# Fitting a nanobody to a Leifsonia single-stranded DNA-binding protein

This site on the single-stranded DNA-binding protein of an unclassified Leifsonia asks a binder to handle several kinds of chemistry at once. It is built largely of β-strands, where tryptophans and aliphatic side chains lie among threonines, charged residues and accessible backbone groups. A nanobody must cover the greasy parts without leaving polar atoms buried and unpaired. Every structure and binding outcome here is computed, and none is measured.

Target sequence, possibly one domain of the protein: MNDTITVTGVVATDPRHIVTTEGLSVTSFRLISTNTVYDVDADAWQNTRCNWFTVSAYRQLASNVAGCVSRGDPVLVTGRLTVREWSDGDDTSSRGITAEIEADAIGHDLAWGSATFARTVQGVRAVDVPSATAV

Starting nanobody: QVQLVESGGGLVQAGGSLRLSCAASGSIFLIPLMGWYRQAPGKQREVVATSTFRGRTAYADSVKGRFTISRDNDKNTVDLQMNNLKPEDTADYYCRAYVATDDGRDGDYWGQGTQVTVSS

Predicted complex (target, then binder):
């Protein structure tokens, strides 16, 4: 039914956040996934492949991404893949393939560094919460 | 539109050191792979050292322990520190990069090369 994919890559555009007229939060960004394979016979890293994706996130995920994900961030994305062919005419000069991911989850790829997690809080009351626990 | 420009080649005595640098410019988003290759007179071009965007490196057996590849992902440069040079290191040295571009021209790019000569 659905083609689910998990991709690691680098965020290639600043995430663009919008709220639709019906109140739906949407955040989108471009993602590049690269793979370079070690060639044992050559003692070298070779055979690079790159895939470009458009990632869309909705609702609370959209708001969270907009707040903490930036161009250049290494991320892991899991969600549903759709591959679309596009063209601007009948010739190949304006043709291409767009791979789109409707994200279920997005996280920073900790193979590149560390991150601080803050749980999303809804309906917060005015309660004394120690600021030092924000780490 | 992507260009790779090498520098740092020259003549050096055996046992000496040189540092090669390669700068990539143009419509670049990300460089997944950069590396140094060399070609001695009458021989095929061979890989010397490679470095991935994530910082993984690999070296030809003939240069391990003497050469160090490093890259600066912010400046889009890759350097090759060559120590304890030997006459057999004499070659044209070429920078190679696989580049992801902003304009859909992803692929391999080569520099023009820089000559290294190691005299006894």
């Amino acid at each position: 039914m659905n083609d689910t994919i998990t991709v690691t890559g680098v965020v290639a555009t600043d995430p663009r956040h919008i709220v639709t007229t019906e109140g739906l939060s949407v955040t989108s960004f471009r993602l590049i996934s690269t793979n370079t394979v070690y060639d044992v016979d050559a003692d070298a890293w070779q055979n690079t492949r790159c895939n470009w994706f458009t990632v869309s996130a909705y609702r609370q995920l959209a708001s969270n991404v907009a707040g903490c994900v930036s161009r250049g961030d290494p991320v892991l994305v899991t969600g549903r893949l759709t591959v679309r062919e596009w063209s601007d005419g009948d010739d190949t000069s304006s043709r291409g393939i767009t791979a789109e991911i409707e994200a279920d989850a997005i996280g920073h790829d900790l193979a590149w560094g560390s991150a601080t997690f803050a749980r999303t809080v809804q309906g917060v009351r005015a309660v004394d919460v120690p600021s030092a626990t924000a780490v | 539109q992507v260009q790779l420009v090498e520098s740092g080649g020259g003549l050096v005595q055996a046992g000496g050191s040189l540092r090669l640098s390669c700068a990539a410019s143009g419509s670049i988003f990300l460089i997944p792979l950069m590396g140094w290759y060399r070609q001695a007179p009458g021989k095929q071009r061979e890989v010397v050292a490679t470095s991935t965007f994530r910082g993984r490196t690999a070296y030809a057996d003939s240069v391990k322990g003497r050469f160090t590849i490093s890259r600066d992902n912010d400046k889009n440069t890759v350097d090759l520190q060559m120590n304890n040079l030997k006459p057999e290191d004499t070659a044209d040295y070429y920078c190679r990069a696989y580049v992801a571009t902003d304009d859909g021209r992803d692929g391999d790019y080569w520099g023009q090369g820089t000559q290294v000569t190691v005299s006894s």

Numbering runs sequentially along each chain and follows no antibody scheme. Replacements are always in the nanobody, and target residues are labelled as such. Each mutant is made from and compared with the parent, the best design up to that point.

At the outset, CDR1 lies across target Val10, Ala12, Ile32 and Thr34. CDR2 runs alongside target Trp45 and reaches target Trp112, while CDR3 meets target Cys50 and Trp52.

## p.Thr50Ile and p.Thr57Phe

With p.Thr50Ile and p.Thr57Phe in CDR2, predicted binding is sharply reduced. In the parent, Thr50 hydrogen-bonds to the backbone of target Trp45, and Thr57 bonds to that residue through its own backbone. The mutant cannot be placed reliably on the target. Isoleucine has no hydroxyl to offer and phenylalanine adds bulk, so either could be responsible.

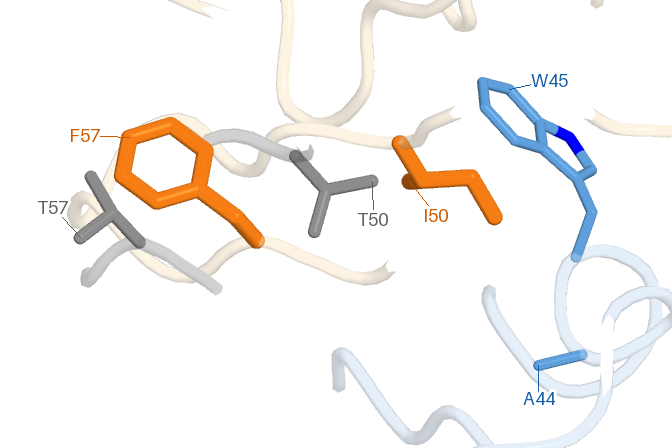
The p.Thr50Ile and p.Thr57Phe replacements beside target Ala44 and Trp45, with old side chains gray, new ones orange and target residues blue. Each close-up shows one of several predicted models, with close polar atoms joined by dashes; the description keeps to bonds found in a majority of the models.

## p.Arg56His, p.Tyr59Leu, p.Arg96Phe and p.Asp102Gly

Predicted binding is reduced when p.Arg56His, p.Tyr59Leu, p.Arg96Phe and p.Asp102Gly are combined. In CDR2, His56 rests on target Trp45 as arginine did, and position 59 still only grazes target Asp43. In CDR3, Phe96 loses arginine's faint contact with target Gln46, while Gly102 brushes target Trp52. Nearby packing rearranges, and no single cause stands out.

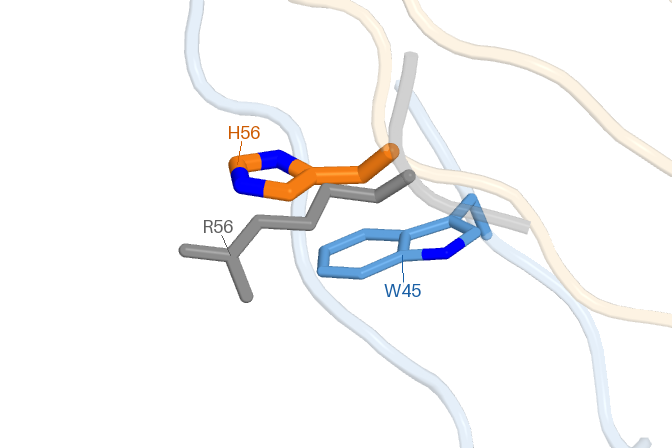
The p.Arg56His replacement beside target Trp45.

## p.Phe53Asp

The CDR2 replacement p.Phe53Asp improves predicted binding and gives the new parent. Phenylalanine lay against target Val10 and Trp112, whereas aspartate hardly reaches the tryptophan. Elsewhere, binder Phe29 leaves target Trp52, and binder Asp102 gains a salt bridge with target Arg71. Removing the ring may let the loops settle differently, so that a distant gain outweighs the local loss.

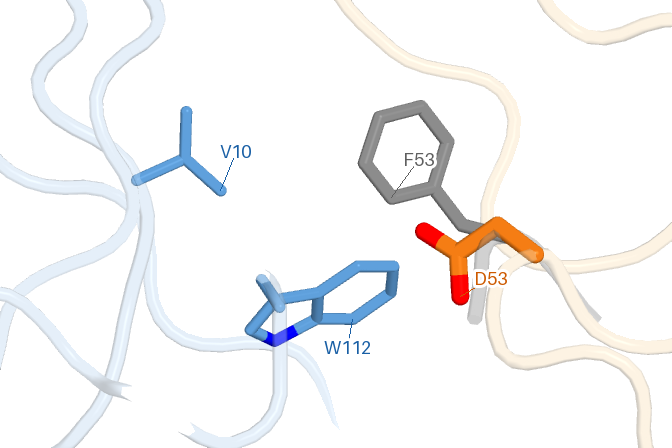
The p.Phe53Asp replacement with target Val10 and Trp112.

## p.Leu30Met and p.Thr52Arg

Pairing p.Leu30Met in CDR1 with p.Thr52Arg in CDR2 greatly reduces predicted binding. The nanobody adopts a different pose, with Met30 skimming target Ile32 and Trp52 where leucine sat on target Val10. Threonine fitted against target Thr36 and Trp45, but arginine finds no stable partner. A long, charged side chain may not fit that space, though it is not tested alone.

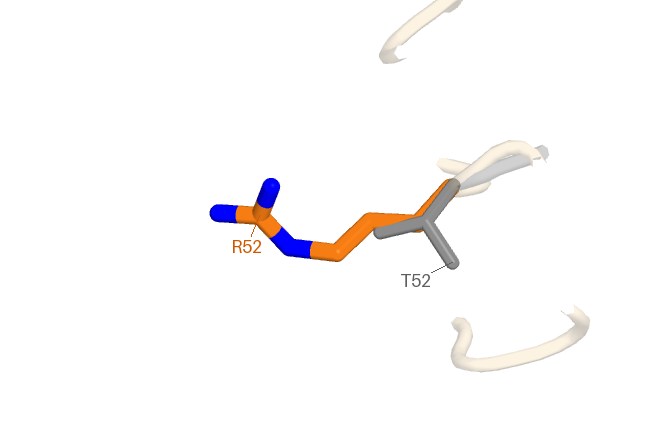
The p.Thr52Arg replacement, with the parent overlaid on the mutant's pose and no target residue near enough to draw.

## p.Pro32Ala

On its own, p.Pro32Ala in CDR1 reduces predicted binding severely. The proline ring sits against target Thr34 and Thr48, and with alanine no dependable pose emerges. A methyl group probably fills too little of this space, and the loop may also become more flexible.

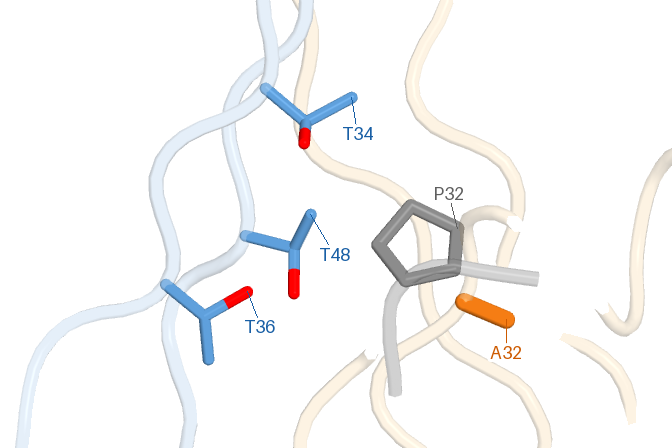
The p.Pro32Ala replacement overlaid on the parent's pose, near target Thr34, Thr36 and Thr48.

## p.Thr50Asn and p.Arg105Thr

Together, p.Thr50Asn and p.Arg105Thr improve predicted binding, and both are carried forward. Asn50 keeps the packing and the hydrogen bond to the backbone of target Trp45, a job that suits a small amide. In CDR3, Thr105 grazes target Trp52, where arginine had no lasting contact. Binder Leu33 and Tyr98 now meet target Asn47, and binder Asp106 bonds to the backbone of target Cys50, although CDR1 gives up target Thr36 and Thr48. The gain may come from this reseating.

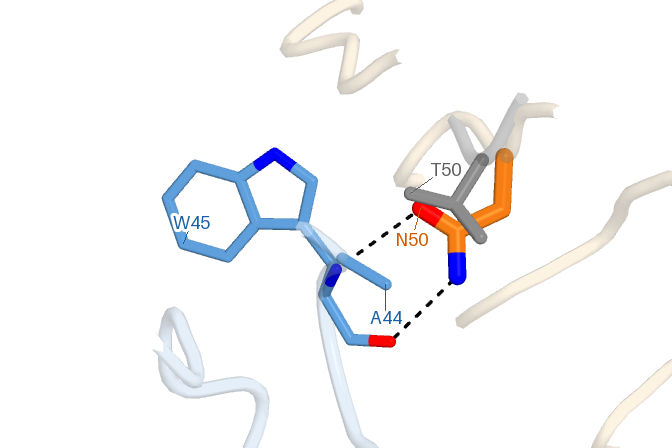
The p.Thr50Asn replacement beside target Ala44 and Trp45.

## p.Arg56Gly

Predicted binding is essentially unchanged by p.Arg56Gly, and the parent stays. Arginine lies on target Trp45, which glycine scarcely reaches. That contact appears dispensable, perhaps because binder Asn50 and Thr52 also cover the tryptophan.

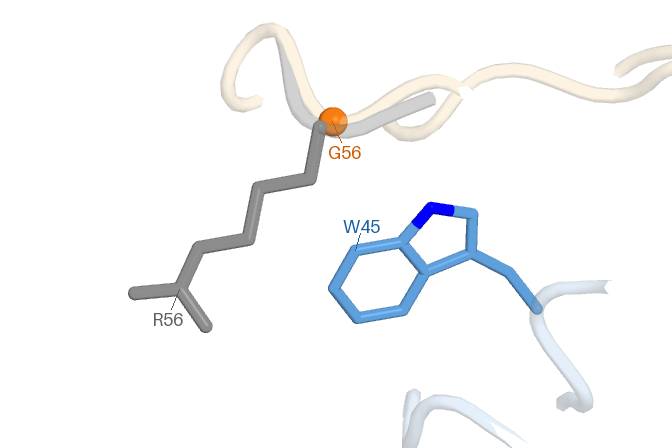
The p.Arg56Gly replacement beside target Trp45.

## p.Arg54Lys and p.Arg56Gly

Combining p.Arg54Lys with p.Arg56Gly leaves predicted binding about the same, and neither is adopted. Gly56 again lets go of most of target Trp45. Lys54 rests on target Trp112 just as arginine does, consistent with both offering a long aliphatic stem and a positive tip.

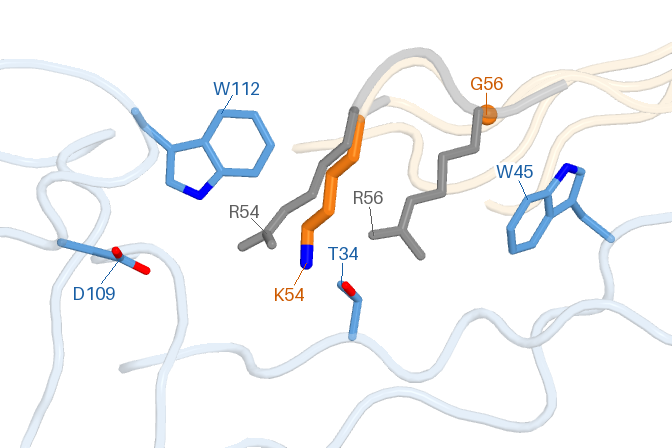
The p.Arg54Lys and p.Arg56Gly replacements with target Thr34, Trp45, Asp109 and Trp112.

## p.Leu30Met, p.Pro32Val, p.Arg54Lys and p.Gly104Glu

With p.Leu30Met, p.Pro32Val, p.Arg54Lys and p.Gly104Glu, predicted binding is improved, and this mutant becomes the parent. Met30 keeps target Val10 and extends to target Thr34. Val32 takes over proline's packing on that threonine, and Lys54 stays on target Trp112.

In CDR3, glycine only brushed target Trp52, whereas Glu104 lies against it and forms a salt bridge with target Arg30. New hydrogen bonds also join binder Asp53 to target Thr34 and binder Arg96 to target Asn47. The charge pair is a plausible contributor, but the credit belongs to the set.

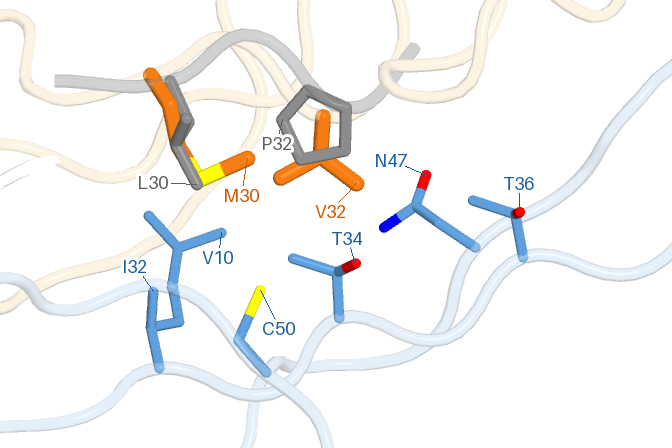
The p.Pro32Val and p.Leu30Met replacements among target Val10, Ile32, Thr34, Thr36, Asn47 and Cys50.

## p.Val32Thr, p.Arg56Asn, p.Ala58Ile and p.Glu104Asn

The set p.Val32Thr, p.Arg56Asn, p.Ala58Ile and p.Glu104Asn reduces predicted binding drastically. No trustworthy pose remains, so explanations rest on the parent. There, Ala58 in CDR2 fits against target Tyr38 and Ala44, which isoleucine might crowd, and Glu104 supplies a charge for target Arg30 that asparagine lacks. Thr32 and Asn56 alter the packing on target Thr34 and Trp45. These effects cannot be separated.

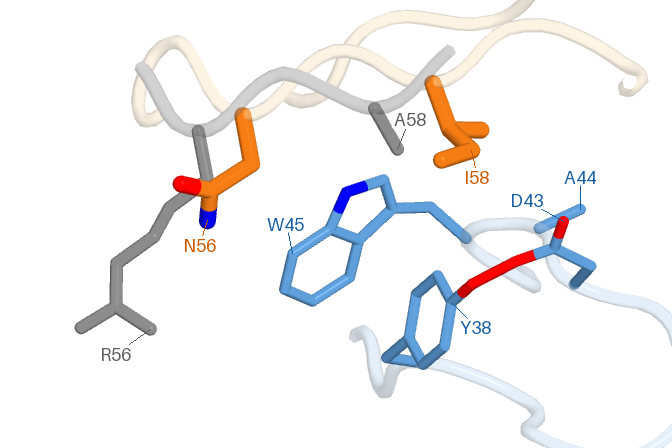
The p.Ala58Ile and p.Arg56Asn replacements near target Tyr38, Asp43, Ala44 and Trp45.

## p.Arg96Leu

A single CDR3 replacement, p.Arg96Leu, leaves predicted binding much reduced. Arginine hydrogen-bonds to target Asn47, while the shorter, nonpolar leucine makes no consistent contact. Binder Leu33 also loses that asparagine, and binder Asp53 its bond to target Thr34. Arginine thus seems to steady the interface beyond its own contact.

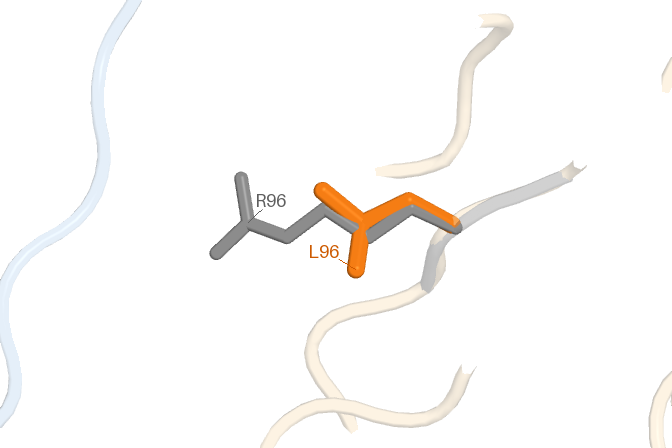
The p.Arg96Leu replacement, with the parent overlaid on the mutant's pose and no target residue within drawing range.

## p.Asn50Trp and p.Glu104Asn

Predicted binding is heavily reduced by p.Asn50Trp with p.Glu104Asn, and the placement of the nanobody becomes uncertain. An indole is probably too large for the spot where asparagine meets the backbone of target Trp45. The salt bridge to target Arg30 is forfeited too, so the cause may be shared.

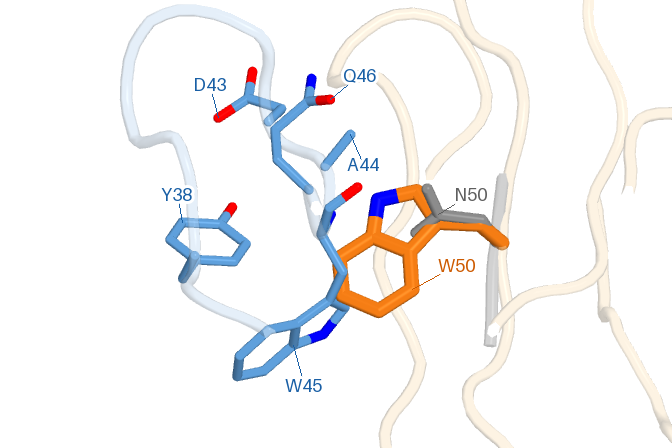
The p.Asn50Trp replacement overlaid on the parent's pose, near target Tyr38, Asp43, Ala44, Trp45 and Gln46.

## p.Asn50Tyr and p.Tyr98Asp

For p.Asn50Tyr with p.Tyr98Asp, predicted binding is strongly reduced. Tyr50 touches target Trp45 but makes no hydrogen bond to its backbone. In CDR3, Asp98 gives up tyrosine's packing on target Asn47 and merely skims target Trp45 and Thr48. The pose shifts, pulling binder Leu33 off target Gln46 and Asn47 and binder Thr52 off target Trp45. Fresh contacts with that tryptophan from binder Tyr37 and Arg96 apparently do not compensate.

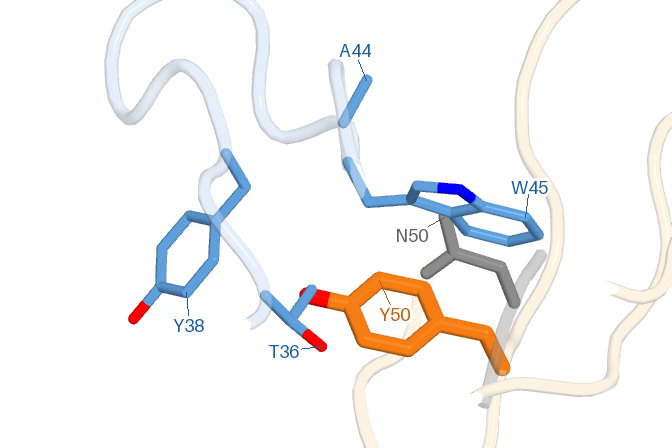
The p.Asn50Tyr replacement with target Thr36, Tyr38, Ala44 and Trp45.

## p.Phe29Val

In CDR1, p.Phe29Val reduces predicted binding. The phenyl ring spans target Val10, Ala12, Arg71 and Gly72, while valine keeps only the alanine and picks up target Trp52. The hydrogen bonds from binder Asp53 and Arg96 disappear as well. A broad ring probably suits this patch better than a short branched chain.

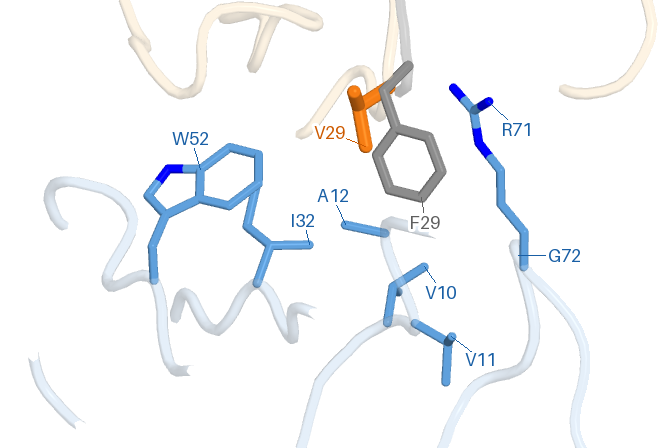
The p.Phe29Val replacement among target Val10, Ala12, Trp52, Arg71 and Gly72.

## p.Phe29Leu, p.Val32Thr, p.Arg96Tyr and p.Tyr98Pro

Introducing p.Phe29Leu, p.Val32Thr, p.Arg96Tyr and p.Tyr98Pro reduces predicted binding by a wide margin. Leu29 reaches target Val10, Ala12 and Trp52 but misses Arg71 and Gly72. Thr32 stays on target Thr34 and bonds to target Asn47, which Pro98 also touches. Tyr96 loses arginine's bond to that asparagine, and binder Asp53 and Asp106 lose theirs to target Thr34 and Cys50. The losses at positions 29 and 96 echo the single mutants, without proving which matters here.

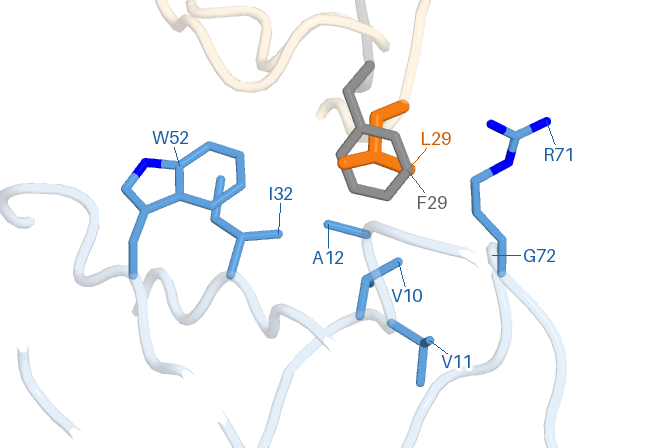
The p.Phe29Leu replacement among target Val10, Ala12, Trp52, Arg71 and Gly72.

## p.Asn50Met

With p.Asn50Met alone, predicted binding is steeply reduced and no credible pose is found. Methionine is flexible but cannot reproduce asparagine's hydrogen bond to the backbone of target Trp45. A need for a small polar group would explain this, and fits the threonine, isoleucine, tryptophan and tyrosine results too.

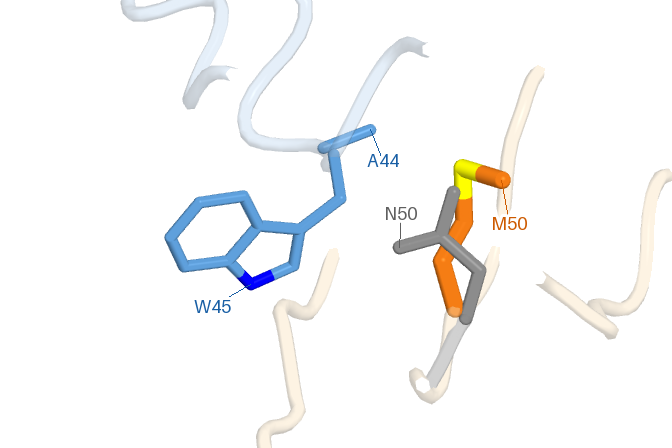
The p.Asn50Met replacement overlaid on the parent's pose, beside target Ala44 and Trp45.

## p.Val32Phe and p.Asp106Ser

The pair p.Val32Phe and p.Asp106Ser reduces predicted binding. Phe32 spreads from target Thr34 onto Ile32 and Cys50. In CDR3, Ser106 still touches target Cys50 but loses aspartate's hydrogen bonds to its backbone and to target Trp52. The bonds from binder Asp53 and Arg96 also go. Broader packing seems a poor exchange for these polar links, whichever replacement drives the loss.

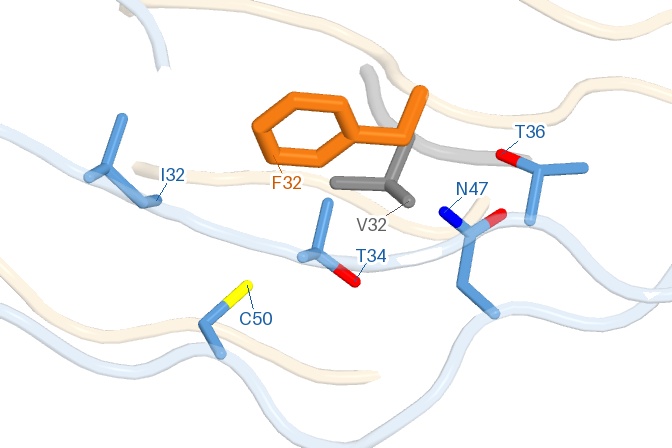
The p.Val32Phe replacement with target Ile32, Thr34, Thr36, Asn47 and Cys50.

## p.Thr105Arg

Restoring arginine with p.Thr105Arg leaves predicted binding practically unchanged, and the parent is kept. Either side chain only grazes target Trp52. This points to Asn50 as the useful half of the earlier pair, although the background now differs.

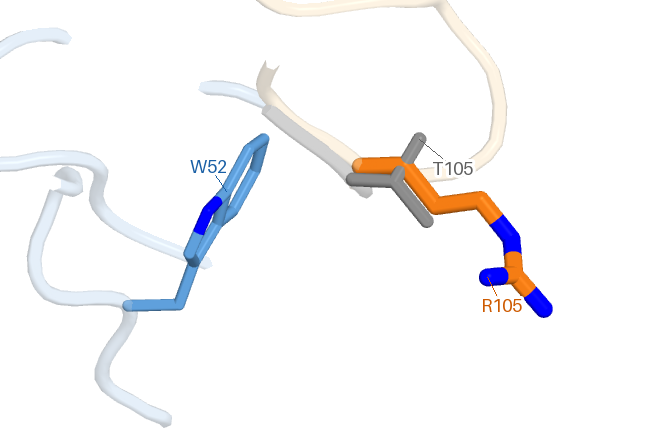
The p.Thr105Arg replacement beside target Trp52.

## What the target asks of a binder

The best design carries p.Leu30Met, p.Pro32Val, p.Thr50Asn, p.Phe53Asp, p.Arg54Lys, p.Gly104Glu and p.Arg105Thr. Its predicted binding is greatly improved over the start, and its interface is modelled with confidence.

Final sequence: QVQLVESGGGLVQAGGSLRLSCAASGSIFMIVLMGWYRQAPGKQREVVANSTDKGRTAYADSVKGRFTISRDNDKNTVDLQMNNLKPEDTADYYCRAYVATDDETDGDYWGQGTQVTVSS

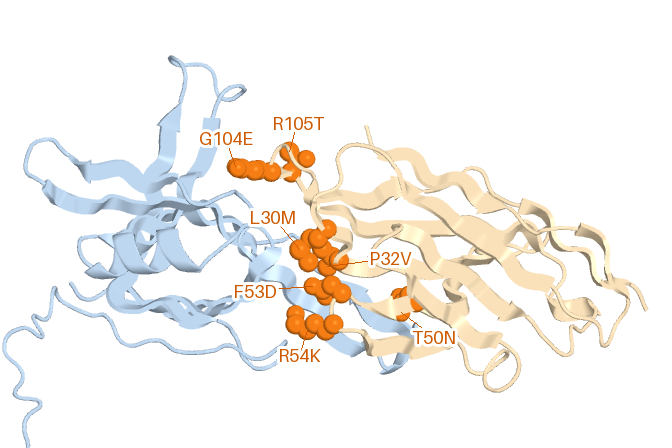
The whole final complex, with the target pale blue, the nanobody pale orange and side chains that differ from the start as orange spheres.

The predictions favor a small polar side chain at binder position 50, bonded to the backbone of target Trp45, and arginine at 96 for target Asn47. In CDR1 they favor phenylalanine at 29, spanning target Val10 to Arg71, and a compact nonpolar residue larger than alanine at 32, against target Thr34. Aspartate is preferred to phenylalanine at 53.

In CDR3, the modelled interface uses acidic residues: Asp102 for target Arg71, Glu104 for target Arg30, and Asp106 for target Cys50 and Trp52. None is tested alone, and the same caution applies to keeping binder Thr52, Thr57 and Ala58 small and retaining Tyr98. Binder positions 54, 56 and 105 tolerate the tested replacements that can be assessed separately.

The predictions argue against bulky or nonpolar residues at 50, hydrophobic ones at 96, a smaller side chain at 29, and extra packing bought at the cost of hydrogen bonds.